Side-chain variants of a minibinder against a phage head-tail joining protein domain

The target, a bacterial protein containing a phage head-tail joining protein domain: MADLLRAGQQWLASKLKTHASSTVIYVRGVNQVSVLATIGRTLMKLEDGYGGVRMQWTDRDYLITPADLILAGSLITPERGDTIRETVGSKVYTYEVNAPGGEPAWRWSDPHRSLYRIHTKEIGIA

The starting design, a minibinder of 64 residues: QSIRERHERRIHRLIAKRRAFVYSRGGRLSKEDRAELARMSREIPNAKADKAQAMKDLEAALSQ

Predicted starting complex, target first:
Amino acid sequence: MADLLRAGQQWLASKLKTHASSTVIYVRGVNQVSVLATIGRTLMKLEDGYGGVRMQWTDRDYLITPADLILAGSLITPERGDTIRETVGSKVYTYEVNAPGGEPAWRWSDPHRSLYRIHTKEIGIA
Amino acid sequence: QSIRERHERRIHRLIAKRRAFVYSRGGRLSKEDRAELARMSREIPNAKADKAQAMKDLEAALSQ
């Protein structure tokens, strides 16, 4: 019983990942790597300097498997200033790894640390 | 399967193969492992270029 449920859950997760994923190019300086990424957004709670609070969505989050994030033969973690390029039709969208209000630029997607959730803002379209 | 889907599946398999290679090394990457990862990583842009060429050829054929 449990093996059939686990197998069904794994099959469903595989199908969702396949249909919800997009191949993007992760870039740091002169190095780049093609990776599969699932696209999302995060609503961030930002405090101003006067005790107020505002809410702001990230432009895009990219969920990337850590083992895929390889630059120049080495596994890396996301850093502010890295970029992600996504091609849609004839246009290339460029997103910068960044988060507003001093929030971390990335976080783990879940307690099991299965994916990087990388916060980005759009910086260009070509 | 369409031509696009076949090429996308190939690209996804190449990325999955690279991921599995990293997992098999348990986070310890030798110089030789890094060279193999670089080679695997180069295969992916080549497969993307093959997809792009196949889609271009299909578009040309349909325009005739």
């Amino acid at each position: 019983m449990a093996d059939l449920l686990r197998a069904g859950q794994q099959w469903l997760a595989s199908k969702l990942k396949t249909h919800a994923s997009s191949t993007v190019i992760y870039v740091r300086g002169v190095n780049q790597v093609s990776v599969l990424a699932t696209i999302g957004r995060t609503l961030m709670k930002l405090e101003d300097g006067y005790g107020g609070v505002r809410m702001q969505w990230t432009d895009r989050d990219y969920l990337i498997t850590p083992a895929d994030l390889i630059l120049a033969g080495s596994l890396i973690t996301p850093e502010r200033g890295d970029t992600i390029r996504e091609t849609v039709g004839s246009k290339v969208y460029t997103y910068e790894v960044n988060a507003p209000g001093g929030e971390p630029a990335w976080r783990w997607s879940d307690p099991h640390r299965s994916l990087y959730r990388i916060h980005t803002k759009e910086i260009g379209i070509a | 399967q369409s031509i696009r889907e076949r090429h996308e599946r190939r690209i996804h398999r190449l990325i999955a193969k690279r991921r599995a290679f990293v997992y098999s090394r348990g986070g310890r990457l030798s110089k030789e492992d890094r060279a193999e990862l670089a080679r695997m990583s180069r295969e992916i842009p080549n497969a993307k270029a093959d997809k792009a060429q196949a889609m271009k050829d299909l578009e040309a054929a349909l325009s005739q």

The site spans target strand residues Thr23 and Val33 to Leu36, helical residues Ala67 and Asp68, and loop residues including Thr65, Ile70, Gly73 and Leu75. The starting binder meets it mainly through His12, Ile15, Arg18, Arg19, Val22 and Tyr23 of its first helix, joined by Leu29 in the connecting loop and Arg34 and Lys48 in the second helix.

All structures and changes in binding described here come from computation, not measurement. Each candidate is made from, and compared with, the baseline, meaning the best design so far, which is initially the starting design.

Y23K is a predicted loss for binding. In the baseline, Tyr23 of the binder's first helix rests against target Ala67. The lysine variant cannot be placed on the target with confidence, so its contacts are unknown, but a flexible, charged chain is plausibly a poorer cover for alanine's methyl group than a broad ring. Tyr23 is kept.

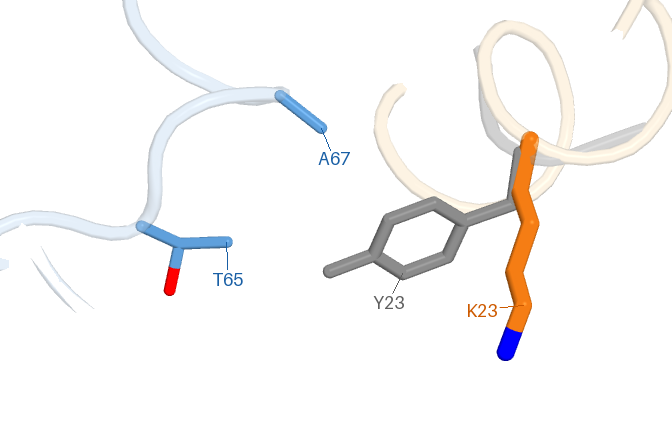
Y23K beside target Thr65 and Ala67, with the old side chain in gray, the new one in orange and target residues in blue. These views use one predicted model apiece and draw its polar contacts as dashes; a bond that most other predictions lack is treated as absent in the text.

The R19K variant's engagement with the target is expected to fade. Arg19, a turn earlier on the same binder helix, lies against target Thr65 and forms a salt bridge with target Asp68. No reliable arrangement emerges with lysine. Since the positive charge is preserved, the result suggests that arginine's reach or its flat guanidinium group, which can donate several hydrogen bonds, also matters.

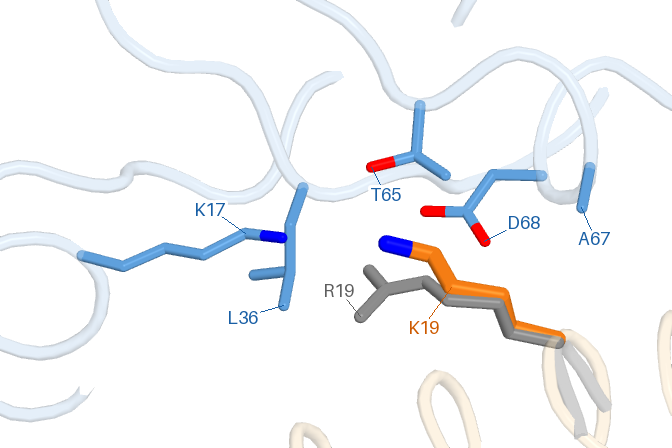
R19K laid onto the baseline pose, near target Lys17, Thr65 and Asp68.

Grafting R19Y onto the baseline loosens its modelled grip on the target. Tyrosine could in principle pack against target Thr65 and donate a hydrogen bond, but it has no positive charge to pair with target Asp68. Loss of the salt bridge is a reasonable explanation, although the candidate's position on the target is unresolved.

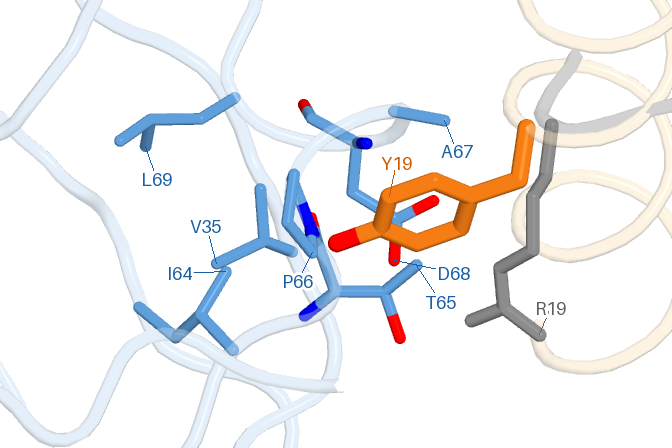
R19Y superimposed on the baseline pose, with target residues including Thr65, Ala67 and Asp68.

The computed verdict on V22W is reduced binding. Val22, in the binder's first helix, sits against target Ala67 and Leu75, a compact nonpolar side chain on a nonpolar patch. Tryptophan is also hydrophobic but far larger, and the lack of a dependable bound structure may mean that the indole does not fit. The baseline is unchanged.

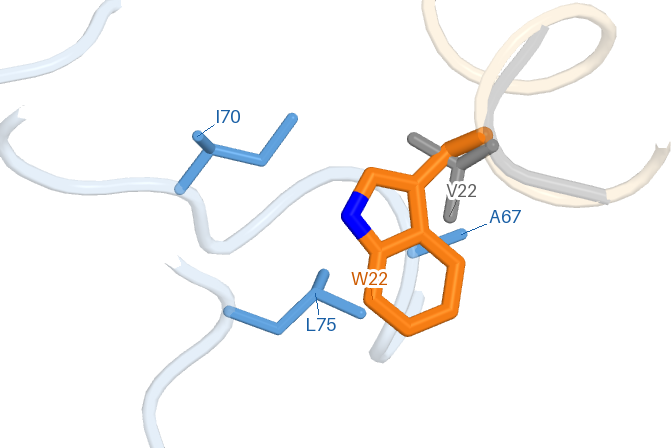
V22W laid onto the baseline pose, among target Ala67, Ile70 and Leu75.

If R18H were made, binding would be expected to suffer. Arg18 of the binder's first helix does two jobs, hydrogen bonding to the backbone of target Ser34 and packing against target Ile70. Histidine can form hydrogen bonds but is probably too short to serve both partners. The prediction is too uncertain to show what it touches.

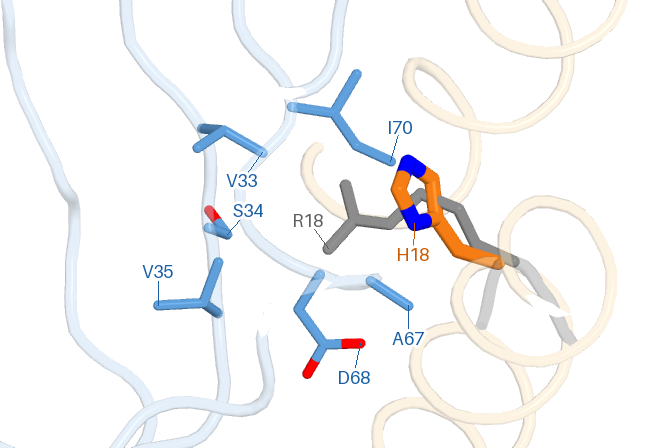
R18H overlaid on the baseline pose, near target Ser34, Val35 and Ile70.

The model suggests that R18Y leaves affinity for the target lower than before. Tyrosine reaches farther than histidine and ends in a hydroxyl donor, yet it too gives no well-defined complex. Its rigid ring may be unable to follow the path by which arginine passes target Ile70 and reaches the Ser34 backbone.

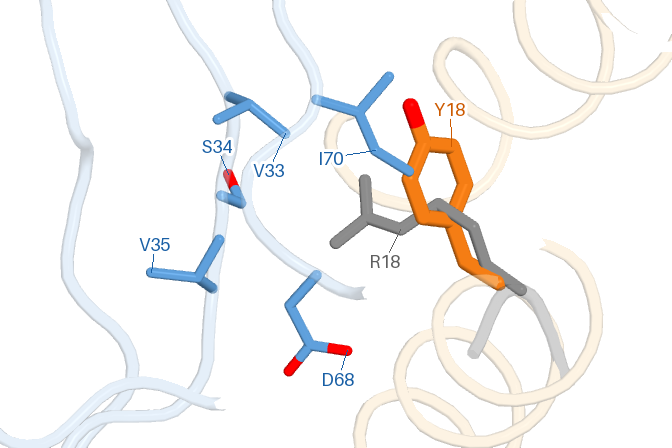
R18Y laid onto the baseline pose, near target Ser34, Asp68 and Ile70.

R19M reads as a loss for predicted binding. Methionine offers a long, flexible chain that might preserve the packing on target Thr65, but it cannot form the salt bridge to target Asp68. The variant has no trustworthy placement, and the inference is that nonpolar length alone does not replace binder Arg19.

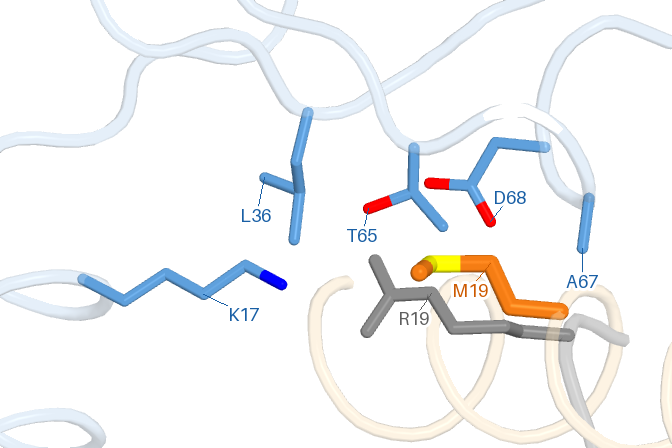
R19M superimposed on the baseline pose, with target Leu36, Thr65 and Asp68.

With Y23F and S41D together, engagement with the target is predicted to weaken. The first mutation removes the hydroxyl from the binder ring that covers target Ala67. The second puts a carboxylate in the second helix, where Ser41 only grazes the nonpolar target Val33. Either could be costly, and with no settled structure or separate test the two cannot be told apart. Neither is carried forward.

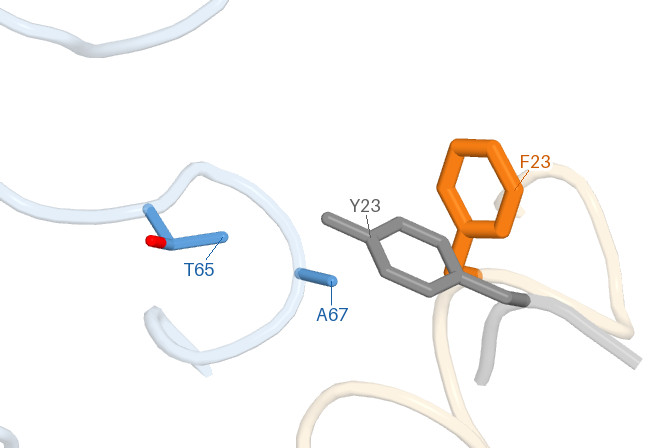
Y23F laid onto the baseline pose, beside target Thr65 and Ala67.

Adding H12W to the baseline slackens its computed hold on the target. His12, in the binder's first helix, leans on target Leu36. A larger aromatic ring might seem a good partner for leucine, but the candidate finds no convincing way to sit on the target. The extra bulk may be hard to accommodate, though the contacts do not establish this.

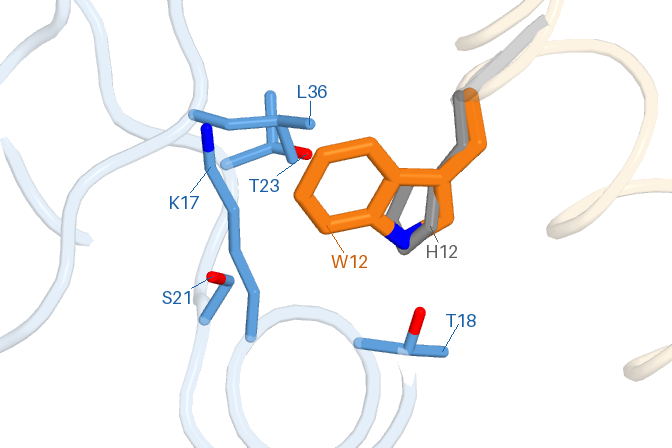
H12W overlaid on the baseline pose, near target Lys17, Thr23 and Leu36.

The predicted verdict on R34S with S41T is weaker binding. Both lie in the binder's second helix, where Arg34 packs against target Gly73 and Ser41 brushes target Val33. Serine is probably too short to reach the glycine, while threonine's branched side chain is generally a modest helix former. The new contacts are undetermined, and neither mutation can be blamed alone.

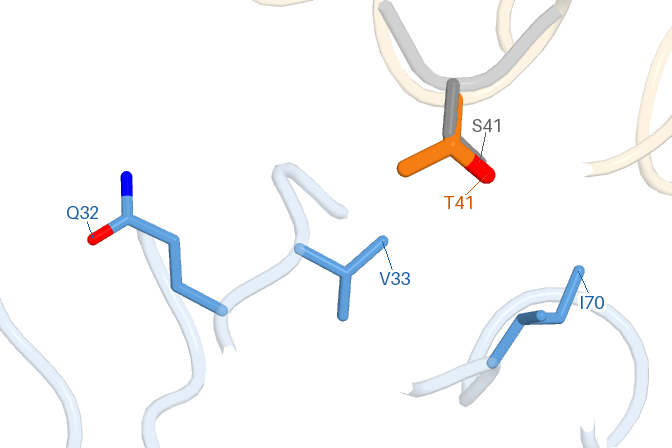
S41T laid onto the baseline pose, with target Gln32, Val33 and Ile70.

If K48T were made, binding would be expected to improve greatly. Lys48, in the binder's second helix, packs against target Thr23, whereas threonine keeps no consistent contact with the target, so the contacts do not explain the gain. One possibility is that a long, positively charged side chain is a liability beside this strand. The candidate becomes the baseline.

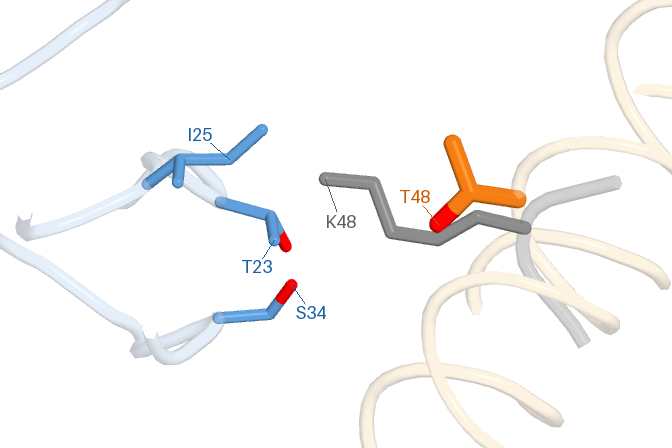
K48T near target Thr23, Ile25 and Ser34.

The model suggests that L29F leaves affinity higher than before. Binder Leu29 meets target Leu75 in the starting design, but in the present baseline this loop residue only skims target Gly73. Phenylalanine packs against Leu75, and its broader nonpolar face plausibly suits that side chain better. Elsewhere, binder Val22 gains contact with target Ile70, while binder Ile15 loses contact with target Val35. L29F joins K48T in the baseline.

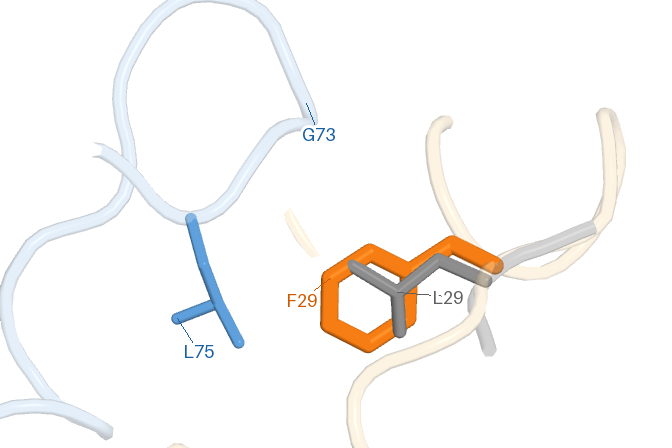
L29F beside target Gly73 and Leu75.

R18M amounts to a large loss for predicted binding. Binder Arg18 still links the backbone of target Ser34 with target Ile70 in the new baseline. Methionine resembles arginine's aliphatic stem but has no side-chain donor, and no credible complex results. This points to the polar tip as an important part of what arginine supplies.

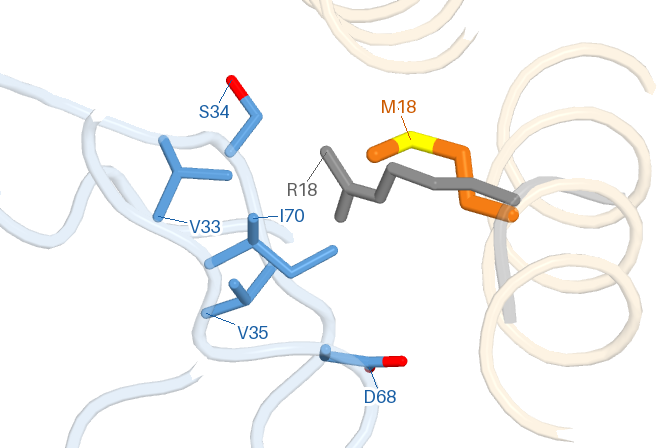
R18M superimposed on the baseline pose, near target Val33, Ser34 and Ile70.

The F29D variant's modelled engagement with the target falls sharply. Aspartate in the binder loop makes no lasting target contact, so the packing on target Leu75 disappears. Binder Val22 also loses target Ile70, and the return of binder Ile15 to target Val35 evidently does not compensate. A short, charged group that prefers water seems ill suited to this hydrophobic patch, and Phe29 stays.

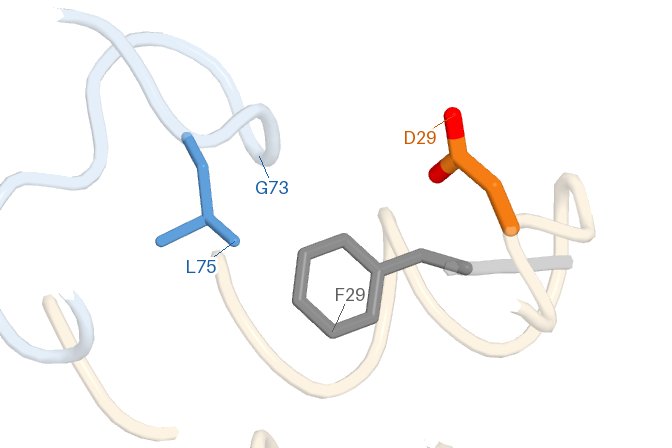
F29D beside target Gly73 and Leu75.

Grafting R18I onto the baseline greatly loosens its predicted grip. Isoleucine might be a natural neighbor for target Ile70, but its short, branched side chain cannot hydrogen bond to the target Ser34 backbone. The binding geometry is left uncertain, and as with methionine, hydrophobic character appears insufficient at this position.

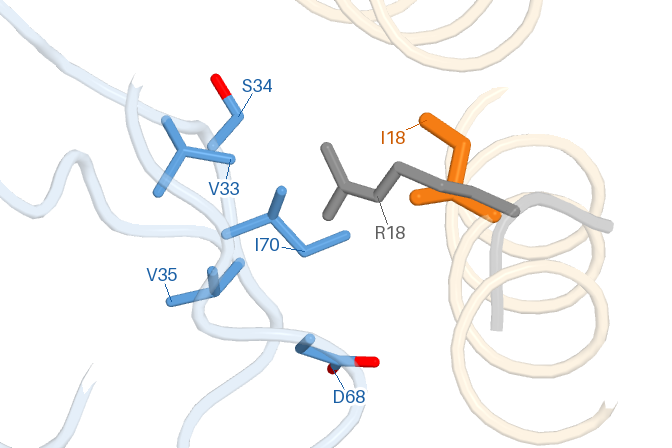
R18I laid onto the baseline pose, near target Ser34, Val35 and Ile70.

The computed verdict on V22L with R34M is much reduced binding. Binder Val22 now nestles among target Ala67, Ile70 and Leu75, and binder Arg34 lies against target Gly73. Leucine may crowd the first site, in line with the tryptophan result, while methionine removes a charge from the second. The pair yields no reliable structure, so their shares of the loss are unknown.

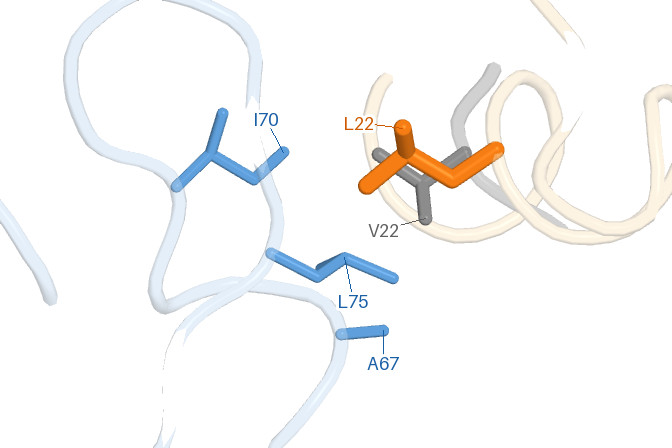
V22L overlaid on the baseline pose, among target Ala67, Ile70 and Leu75.

If R18F were made, binding is predicted to be severely compromised. Phenylalanine offers a surface for target Ile70 but no donor for the target Ser34 backbone, and the variant cannot be positioned with any assurance. Taken with the other replacements of binder Arg18, this suggests a need for length, flexibility and a charged, hydrogen-bonding end in one side chain.

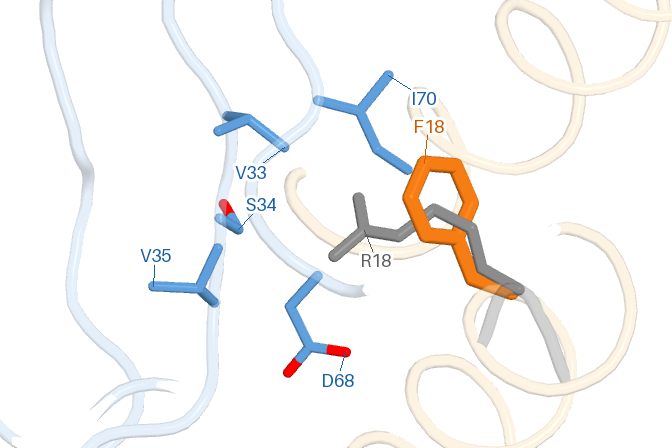
R18F laid onto the baseline pose, near target Ser34, Asp68 and Ile70.

The model suggests that R19N leaves affinity far lower than before. Asparagine is polar, but it is neutral and much shorter than arginine, so it gives up the salt bridge to target Asp68 and may fall short of target Thr65. Its actual contacts cannot be read from the prediction. The baseline retains Arg19.

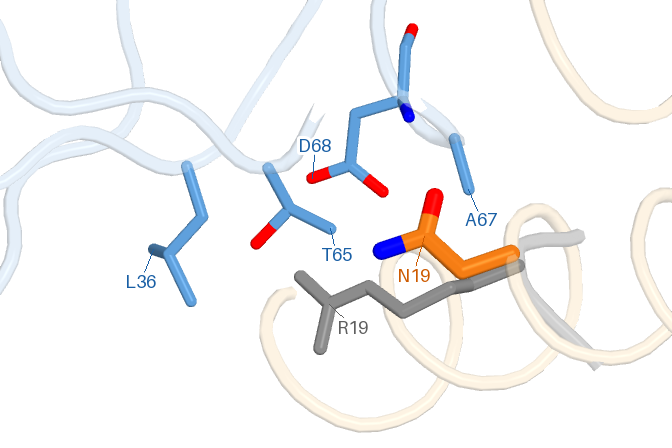
R19N superimposed on the baseline pose, with target Leu36, Thr65, Ala67 and Asp68.

P45D with T48I is a predicted gain for binding. In the binder's second helix, Pro45 and Thr48 make only glancing contact with target Ser34 and Thr23, respectively. After mutation, Asp45 hydrogen bonds to Ser34 and Ile48 packs against Thr23, although binder Ile44 no longer rests on Ser34. Replacing proline may also steady the helix, and isoleucine restores packing at position 48 without lysine's charge. The gain belongs to the pair, since neither is tested alone, and both are kept.

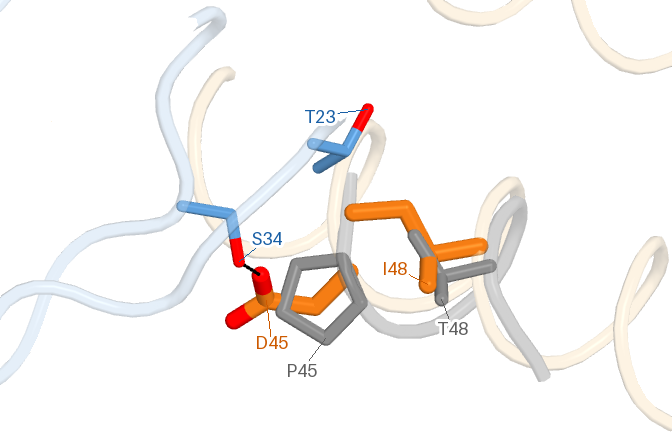
T48I and P45D with target Thr23 and Ser34.

The best design overall carries L29F, P45D and K48I relative to the start, and is predicted to bind far better than it: QSIRERHERRIHRLIAKRRAFVYSRGGRFSKEDRAELARMSREIDNAIADKAQAMKDLEAALSQ

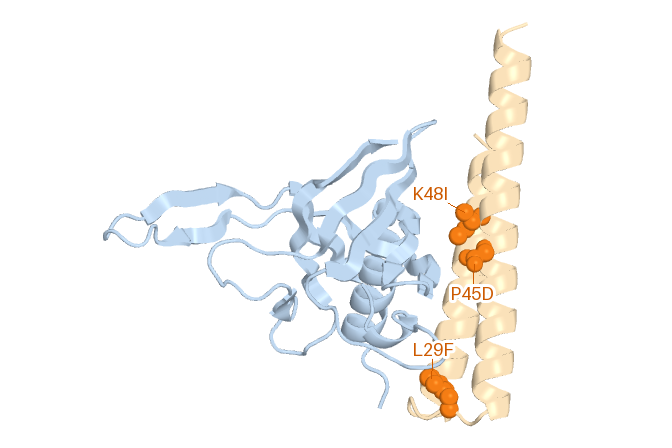
The whole final complex, with the target in pale blue, the binder in pale orange and side chains that differ from the start as orange spheres.

The predictions favor a binder built around two arginines on its first helix. Arg18 bonds to the backbone of target Ser34 while covering Ile70, and Arg19 pairs with target Asp68 while lying on Thr65, despite the nearby like charge of target Lys17 in the final complex. Around them, binder His12 meets target Leu36, binder Ile15 meets target Val35 and Leu36, and binder Tyr23 covers target Ala67. The hydrophobic patch of target Ala67, Ile70 and Leu75 is best served by a compact valine at binder position 22, with an aromatic ring at position 29 against Leu75. On the second helix, Arg34 and Leu37 contact target Gly73 and Ile70, respectively, and the favored combination is a hydrogen-bond acceptor at 45 for target Ser34 with an uncharged, branched residue at 48 beside target Thr23.

The predictions disfavor every tested replacement of Arg18 or Arg19, even lysine at 19, along with tryptophan at binder position 12 or 22, aspartate at 29, and lysine at 23 or 48. Evidence against Y23F, V22L and the mutations at binder positions 34 and 41 is less direct, because each is seen only as part of a pair.